Client: This site puts acids, bases and greasy side chains next to one another on a largely stranded face. A binder has to bury hydrophobic surface there while giving each nearby charge a suitable partner. The target is a DUF2283 domain-containing protein from a Candidatus Woesearchaeota archaeon, and the starting binder is a nanobody. Residues are numbered sequentially along each chain, not by an antibody scheme.
Target sequence: MESKHLDARGKGEYTYDFRNDILLFKIKNREYNMSIEFENLVVDIDKEGFITGLRIFDASQLFKLSKIALNKVRSFEFNTKVETGDKKEKVITIQLRFVPMLRNKPMIKQGQDIVREAFSSQIKNSEVLCTVA
Starting nanobody: QVQLQESGGGLVQAGGSLRLSCAASGSLYLFNEPGWYRQAPGKEREFVAAIISRRRTYYADSVKGRFTISRDNAKNTVYLQMNSLKPEDTAVYYCAVRDVFDYGTIYWGQGTQVTVSS

This is the structural model for those sequences.
């Protein structure tokens, strides 16, 4: 099955909703289509079928970092891959990597790999690479 | 950009109930903190309620236990159920959403009048 690629290096936006502990990430200039909500994650899909947005709830717990450490980052990237599994499910792999800034000093690079499954015909097999502008 | 349209306001007797609705022109997933604010004549606009995530709602002390905020993401609509209304709840009620990617820009609806008679 054909897989599409989106190279969005330098087109990402990162923000942290400190009050609500939500990590938010999106790719600029993509036309929103729909979202898929998981337990602690919302994935936004554009009209071409690419994952172009992420909302991670309880982010300080996920990364085991203070909320202050999530407030500012030196760099951020995400890589997503969507594949069709043996049961026709869409398997979504999200790789997050970033360098938090605390008191204007970079911390050790942080990362999480997230795997989710969905049964949706609106998600296409794809690969997205995104870094902060 | 999002357009917000409130409805459900009106005149009600003290102790009565009203349900306000706020229809958004786009997906509520694109915004944080859908919520309600109100402004009585001669007063500053004040916070009423917000629904931050699926598990977190916030209320002003003056409305706790009487008002319930909820959302229907399929309809891109936020609701405010107002029970046990008091004359001091009389105000224009505004729906608002916040876009955190645009440095916290708040988008306001046009407002709907709620009048509670004694």
């Amino acid at each position: 099955m054909e897989s599409k690629h989106l190279d969005a290096r330098g087109k990402g936006e990162y923000t942290y909703d400190f009050r609500n502990d939500i990590l938010l990430f999106k790719i600029k200039n993509r036309e929103y289509n729909m979202s898929i909500e998981f337990e602690n994650l919302v994935v936004d899909i554009d009209k071409e079928g690419f994952i172009t947005g992420l909302r991670i709830f309880d982010a300080s717990q996920l990364f085991k970092l203070s909320k202050i450490a999530l407030n500012k980052v030196r760099s951020f990237e995400f890589n997503t891959k969507v594949e069709t599994g043996d049961k026709k499910e869409k398997v979504i792999t999200i790789q997050l990597r970033f360098v938090p800034m605390l008191r204007n000093k970079p911390m050790i690079k942080q990362g999480q790999d997230i795997v989710r499954e969905a049964f949706s015909s609106q998600i296409k097999n794809s690969e997205v690479l995104c870094t902060v502008a | 950009q999002v357009q917000l349209q409130e409805s459900g306001g009106g005149l009600v007797q003290a102790g009565g109930s009203l349900r306000l609705s706020c229809a958004a022109s786009g997906s509520l997933y694109l915004f944080n903190e859908p919520g309600w604010y109100r402004q009585a004549p001669g007063k500053e606009r004040e916070f009423v309620a917000a629904i931050i995530s699926r598990r977190r709602t916030y209320y002003a002390d003056s409305v706790k236990g009487r008002f319930t905020i909820s959302r229907d993401n399929a309809k891109n609509t936020v609701y405010l159920q107002m029970n046990s209304l008091k004359p001091e709840d009389t105000a224009v009620y505004y729906c608002a959403v916040r876009d955190v990617f645009d440095y916290g820009t708040i988008y306001w609806g046009q407002g709907t009048q709620v009048t509670v008679s004694s």

Consultant: One caution first: the structures are computed models, and whether an edit helps, hurts or does nothing for binding is also a computed judgement, not a measurement. The starting design has no reliable modelled pose, so its own contacts can't be read.

Client: Begin with CDR3, the third binding loop. What does F101W do to the strength of the complex?

Consultant: It is predicted to strengthen it, so F101W becomes the baseline. The old Phe101 contacts are unknown, but the binder's Trp101 now lies against target residues Glu13, Tyr14, Thr15, Leu24, Phe25 and Lys26. The likely reason is tryptophan's larger aromatic surface, which suits a patch mixing greasy side chains with the carbon chain of a lysine.

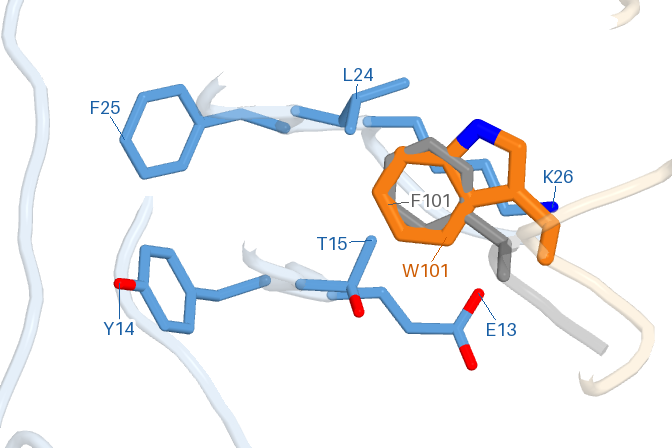
F101W in close-up, with the old side chain in gray, the new one in orange and target residues Glu13, Tyr14, Thr15, Leu24, Phe25 and Lys26 in blue. Throughout, dashed lines are the polar contacts of just the one model drawn; the discussion ignores those that don't recur across predictions.

Client: The next step makes three edits together, L30I/F31Y/S53T, two in CDR1 and one in CDR2. Is it an upgrade?

Consultant: Yes, a predicted upgrade, and all three carry forward. Thr53 now packs on the target's Glu37 and Phe57, where Ser53 made only slight contact with Phe57. Threonine's extra methyl may help, though no single edit can take the credit. Leu30 gives up packing on the target's Tyr32, and Tyr31 has no steady contact. Elsewhere, the binder's Arg56 gains hydrogen bonds to Asn40 and the backbone of Glu39.

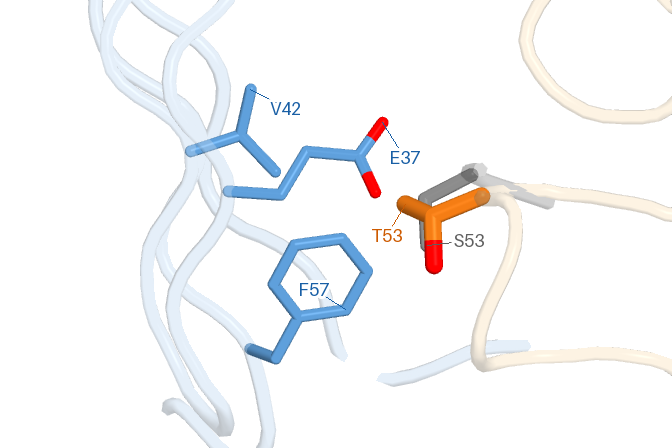
S53T in close-up, the old binder laid onto the new pose, with target residues Glu37, Val42 and Phe57.

Client: Now I106E, near the end of CDR3. Is this variant worse at binding the target than the baseline?

Consultant: Yes, it is predicted to be worse, and the baseline stays. Neither Ile106 nor Glu106 has a steady target contact, so the cause isn't visible at the position itself. The model does lose Thr53's packing on Glu37 and the backbone hydrogen bond from the binder's Val100 to Thr15, but the contacts don't say why.

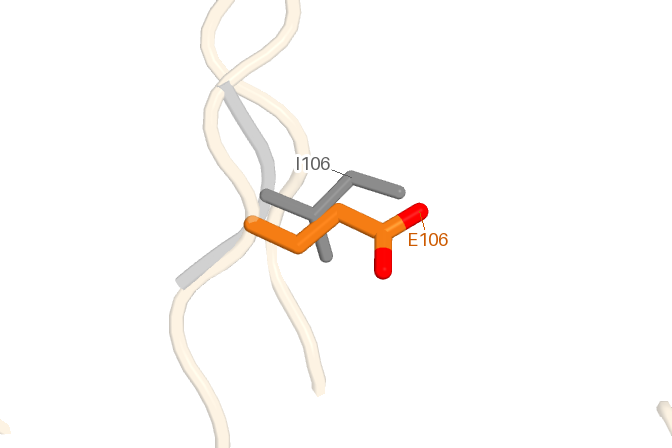
I106E in close-up, with no target residue close enough to be drawn.

Client: Try E33Q/T53M, one edit in CDR1 and one in CDR2. Does the pair impair binding?

Consultant: Yes, the prediction is a severe loss, and the baseline is kept. Glu33 pairs its charge with the target's Arg19 and hydrogen-bonds to Asn20, despite sitting near the like-charged Asp17. Gln33 hydrogen-bonds to both Asp17 and Asn20 but, being neutral, can't form the salt bridge, which may be part of the cost. Met53 keeps Glu37 but swaps Phe57 for Val42 and Arg55. The two effects can't be separated.

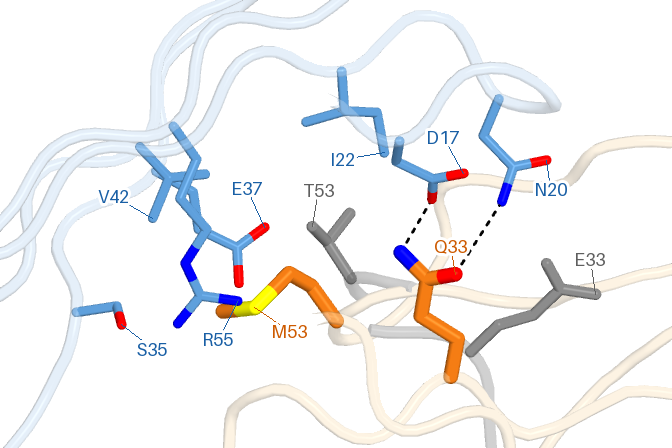
E33Q and T53M in close-up, with target residues Asp17, Asn20, Ile22, Ser35, Glu37, Val42 and Arg55.

Client: Where does Y29F/R56E, in CDR1 and CDR2, land relative to the baseline?

Consultant: Far below it, by prediction, so neither edit is kept. Arg56 had a salt bridge with the target's Asp58, hydrogen bonds to Asn40 and the backbone of Glu39, and packing on Phe57. Glu56 holds none of these, plausibly because its negative charge is wrong for an acidic surrounding. Phe29 also loses Tyr29's packing on the target's Tyr32, so the blame may be shared.

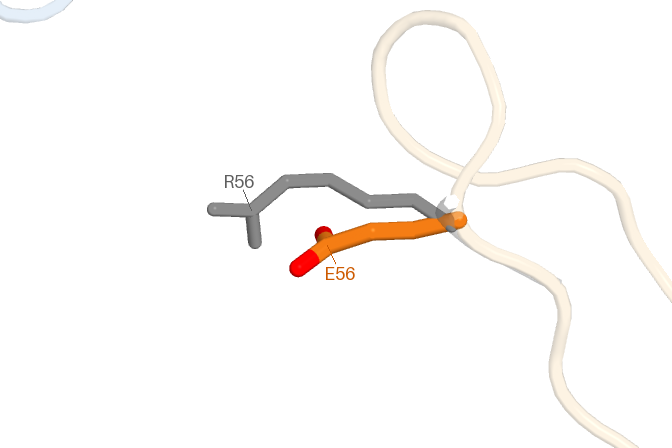
R56E in close-up, the old binder laid onto the new pose, with no target residue close enough to be drawn.

Client: What does N32F, in CDR1, do to the strength of the complex?

Consultant: It is expected to weaken it, and Asn32 stays in the baseline. Asn32 hydrogen-bonds to the target's Asp17; Phe32 has no steady contact, and its side chain can't form such a bond, which probably matters. Neighboring Tyr31 gains packing on Leu24 and Arg55, and Tyr29 a hydrogen bond to Lys26, yet these don't make up the difference in the prediction.

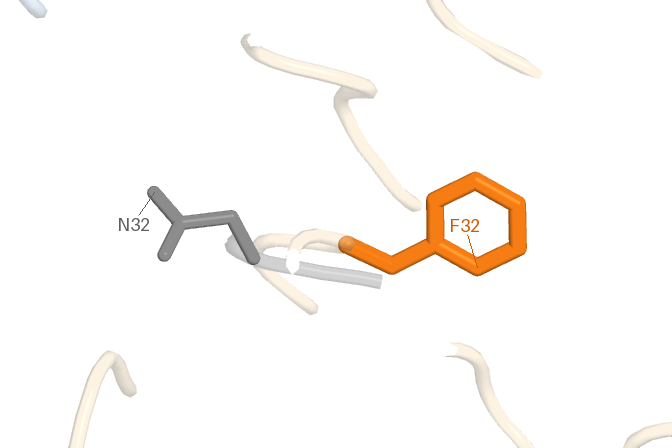
N32F in close-up, the old binder laid onto the new pose, with no target residue close enough to be drawn.

Client: Return to CDR3 with W101T. Is it an upgrade?

Consultant: No, it is a steep downgrade by prediction, and Trp101 remains. The tryptophan's broad contact, from Glu13 to Thr15 and across Leu24, Phe25 and Lys26, is replaced by a model with no dependable pose. Threonine is probably too small, and lacks the aromatic ring, to cover that patch.

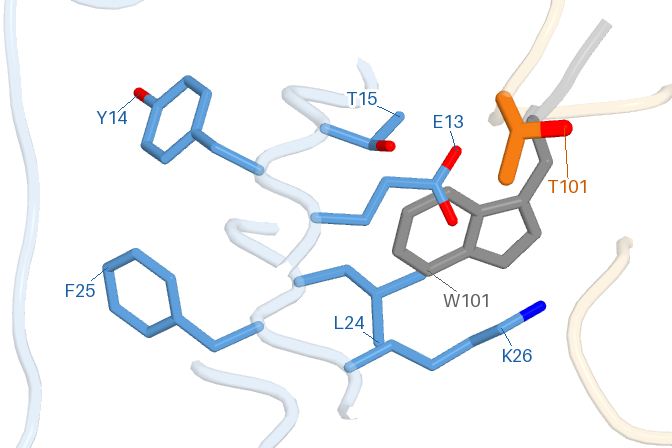
W101T in close-up, with target residues Glu13, Tyr14, Thr15, Leu24, Phe25 and Lys26.

Client: Is the R98Q variant, also in CDR3, worse at binding than the baseline?

Consultant: Yes, it is predicted to be worse, so Arg98 stays. Arg98 forms a salt bridge with the target's Asp17 and packs on Arg19, tolerating the like charge there. Gln98 only grazes Arg19. A neutral side chain can't replace the salt bridge, which likely explains the loss.

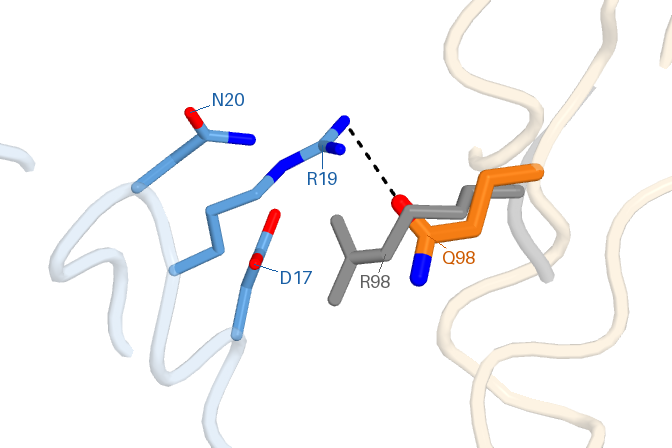
R98Q in close-up, with target residues Asp17, Arg19 and Asn20.

Client: R98K keeps the positive charge. Does it impair binding?

Consultant: Yes, binding is again predicted to suffer, and the baseline is unchanged. Lys98 still sits near the like-charged Arg19, but the model shows neither the salt bridge with Asp17 nor the packing on Arg19. Charge alone therefore seems insufficient; arginine's larger, flatter head group may be what serves both neighbors. Arg56 also loses its hydrogen bond to Asn40.

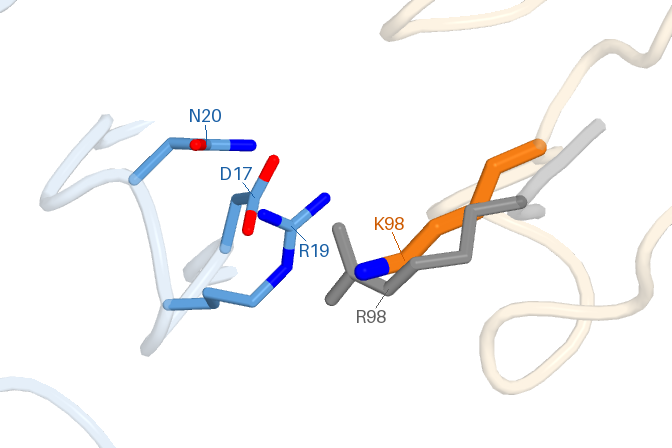
R98K in close-up, with target residues Asp17, Arg19 and Asn20.

Client: Where does Y29R/E33V, a CDR1 pair, land relative to the baseline?

Consultant: Below it, according to the prediction, and both edits are dropped. Arg29 loses Tyr29's packing on the target's Tyr32. Val33 loses the salt bridge with Arg19 and the hydrogen bond to Asn20, as expected of a side chain with neither charge nor polarity. New packing by the binder's Tyr31 on Leu24 and Tyr58 on Asn20 doesn't rescue the pair, and the edits can't be judged singly.

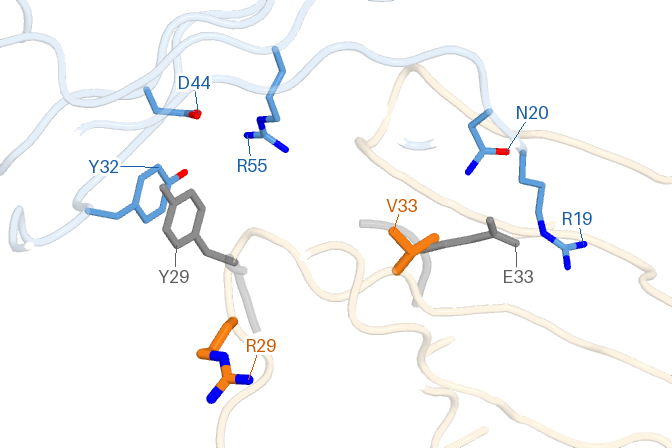
Y29R and E33V in close-up, with target residues Arg19, Asn20, Tyr32, Asp44 and Arg55.

Client: What does N32W/W101Y, spanning CDR1 and CDR3, do to the strength of the complex?

Consultant: It is predicted to weaken it greatly, so the baseline holds. There is no trustworthy pose for the variant, and its new contacts can't be read. At stake were Asn32's hydrogen bond to Asp17 and Trp101's wide packing. Tyrosine is aromatic but smaller than tryptophan, which may count against it, though Trp32 could be equally responsible.

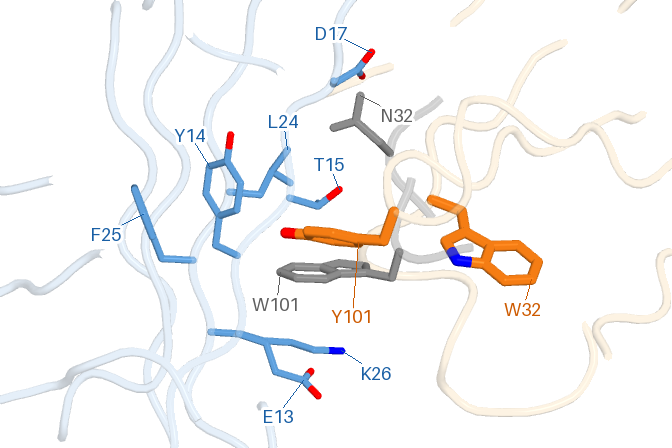
N32W and W101Y in close-up, the variant laid onto the earlier design's pose, with target residues Glu13, Tyr14, Thr15, Asp17, Leu24, Phe25 and Lys26.

Client: Is N32H/E33R, both in CDR1, an upgrade?

Consultant: No, the prediction is a marked downgrade, and neither edit survives. Again the variant lacks a usable pose. Arg33 reverses the charge that Glu33 had paired with the target's Arg19, so repulsion is a reasonable suspicion. His32 also replaces the asparagine that hydrogen-bonded to Asp17, and the pair can't be untangled.

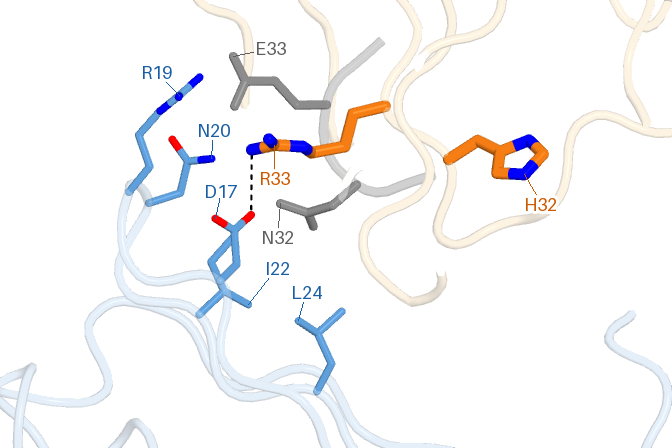
N32H and E33R in close-up, with target residues Asp17, Arg19, Asn20, Ile22 and Leu24.

Client: Now Y29K alone, in CDR1. Is this variant worse at binding than the baseline?

Consultant: Yes, worse by prediction, so Tyr29 stays. Tyr29 packs on the target's Tyr32, while Lys29 finds no steady contact. Losing the aromatic ring is the likely cost, and here no second edit clouds the picture.

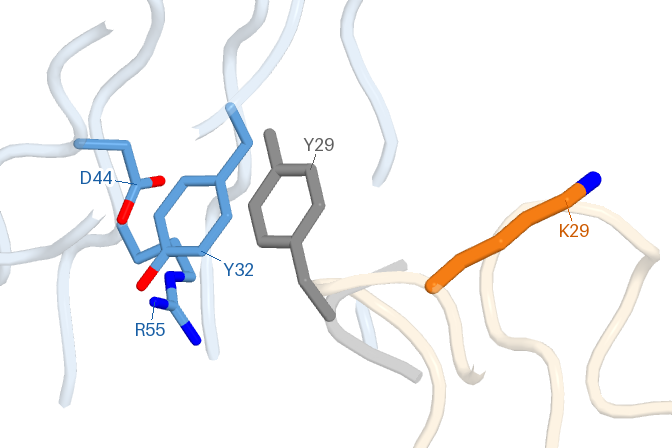
Y29K in close-up, with target residues Tyr32, Asp44 and Arg55.

Client: Does Y58K/V100L, in CDR2 and CDR3, impair binding?

Consultant: No, it is predicted to improve binding, and the pair joins the baseline. Lys58 gains a hydrogen bond to the target's Asn20, where Tyr58 had no steady contact. Leu100 keeps Val100's backbone hydrogen bond to Thr15 and its packing on Asp17 and Leu24; its slightly larger greasy side chain may suit Leu24. Thr53 now hydrogen-bonds to Glu37, Tyr31 packs on Leu24, and framework Tyr37 hydrogen-bonds to Arg19. Ile52 loses its packing on Asn20 and Ile22. The credit belongs to the pair.

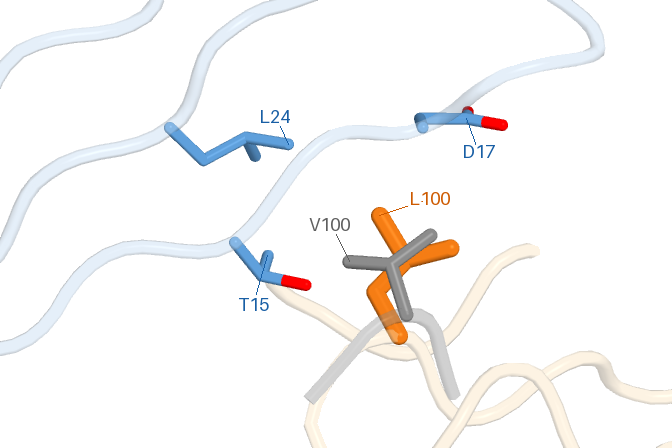
V100L in close-up, with target residues Thr15, Asp17 and Leu24.

Client: Where does Y31F/E33L/L100N, two CDR1 edits and one in CDR3, land relative to the baseline?

Consultant: Far below it in the prediction, and none is adopted. No pose is reliable enough to show new contacts. The baseline's Tyr31 packs on Leu24 and Lys26, Glu33 hydrogen-bonds to Asn20, and Leu100 packs on Asp17 and Leu24. Polar Asn100 is probably a poor match for Leu24, but any of the three could be driving the loss.

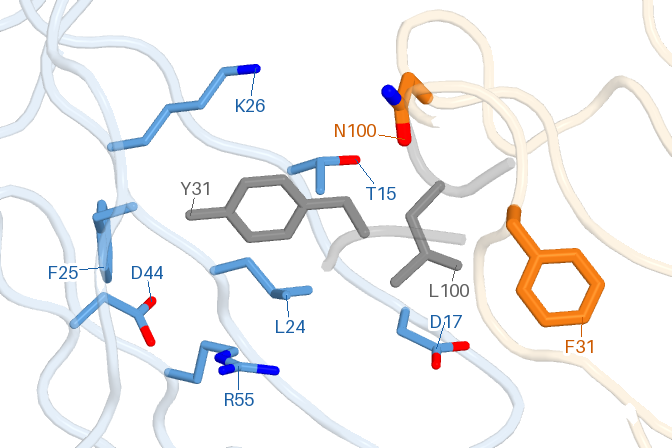
Y31F and L100N in close-up, the variant laid onto the earlier design's pose, with target residues Thr15, Asp17, Leu24, Phe25, Lys26, Asp44 and Arg55.

Client: What does I30V/T53Y/W101Q, one edit in each CDR, do to the strength of the complex?

Consultant: It is predicted to weaken it severely, leaving the baseline as it was. The pose is once more too uncertain to read. The baseline has Ile30 against the target's Tyr32, Thr53 bonded to Glu37 and packed on Phe57, and Trp101 across Tyr14, Thr15, Leu24 and Lys26. Gln101 lacks an aromatic surface, a likely contributor, but the edits aren't isolated.

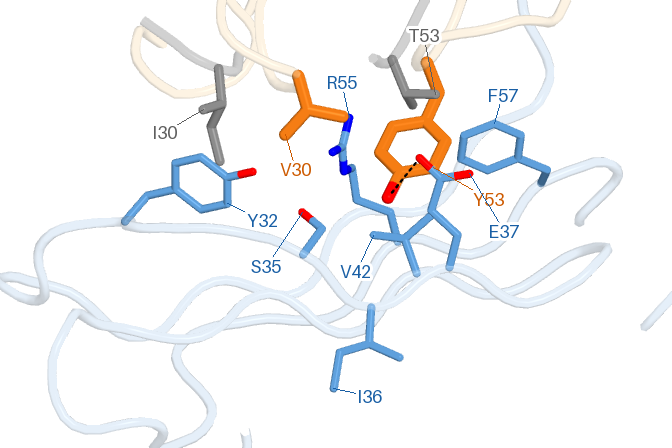
I30V and T53Y in close-up, with target residues Tyr32, Ser35, Ile36, Glu37, Val42, Arg55 and Phe57.

Client: And R56E/L100P, in CDR2 and CDR3: is it an upgrade?

Consultant: No, a large downgrade by prediction, so both are rejected. In the baseline, Arg56 has a salt bridge with Glu37, hydrogen bonds to the backbone of Phe38 and Glu39, and packing on Phe57. Glu56 keeps nothing steady, and its charge would probably repel Glu37. Pro100 still packs on Leu24 but loses Asp17 and the backbone bond to Thr15. The whole pose shifts, so the two can't be disentangled.

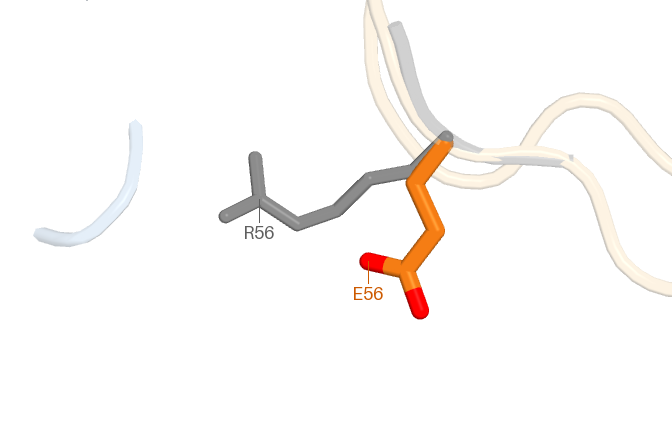
R56E in close-up, the old binder laid onto the new pose, with no target residue close enough to be drawn.

Client: Which design stands as the best overall?

Consultant: The one set by Y58K/V100L, which also carries F101W and L30I/F31Y/S53T. It is predicted to bind far better than the start, with moderate confidence in its modelled interface.
Final nanobody: QVQLQESGGGLVQAGGSLRLSCAASGSLYIYNEPGWYRQAPGKEREFVAAIITRRRTKYADSVKGRFTISRDNAKNTVYLQMNSLKPEDTAVYYCAVRDLWDYGTIYWGQGTQVTVSS

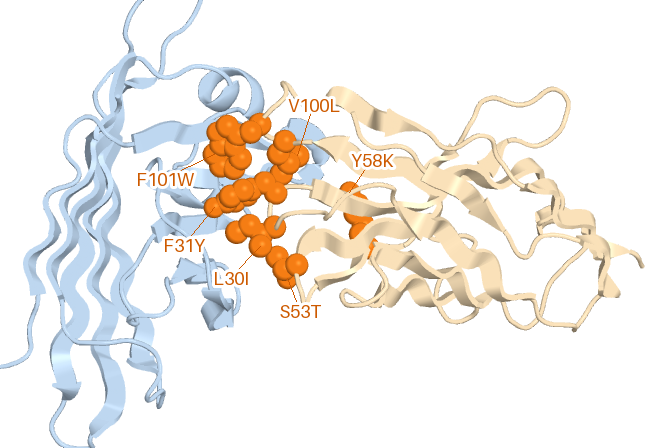
The whole final complex, with the target in pale blue, the binder in pale orange and the side chains that differ from the start as orange spheres.

Client: So what does this target want from a binder?

Consultant: The predictions favor a large aromatic at position 101, ideally tryptophan, over the Tyr14, Thr15, Leu24 and Lys26 patch. Threonine fails there alone; tyrosine and glutamine fail only in combinations. Position 100 beside it appears to want a compact greasy side chain, with asparagine and proline doing badly in mixed edits.

Arginine is favored at 98, facing Asp17, since both glutamine and lysine lose on their own. Arginine at 56 suits the acidic edge around Glu37; glutamate there fares badly twice, though always with a partner edit. Lys58 can reach Asn20, and Thr53 fits between Glu37 and Phe57, while methionine and tyrosine at 53 belong to losing combinations.

In CDR1, keep Glu33: every replacement tried loses, but never in isolation. Keep Asn32 and Tyr29 too, since N32F and Y29K each lose alone, even though neither residue shows a steady contact in the final model. Ile30 and Tyr31 pack on Tyr32 and on Leu24 with Lys26, but their individual worth is untested. Avoid acids at 56 and at 106, and small or non-aromatic side chains at 101.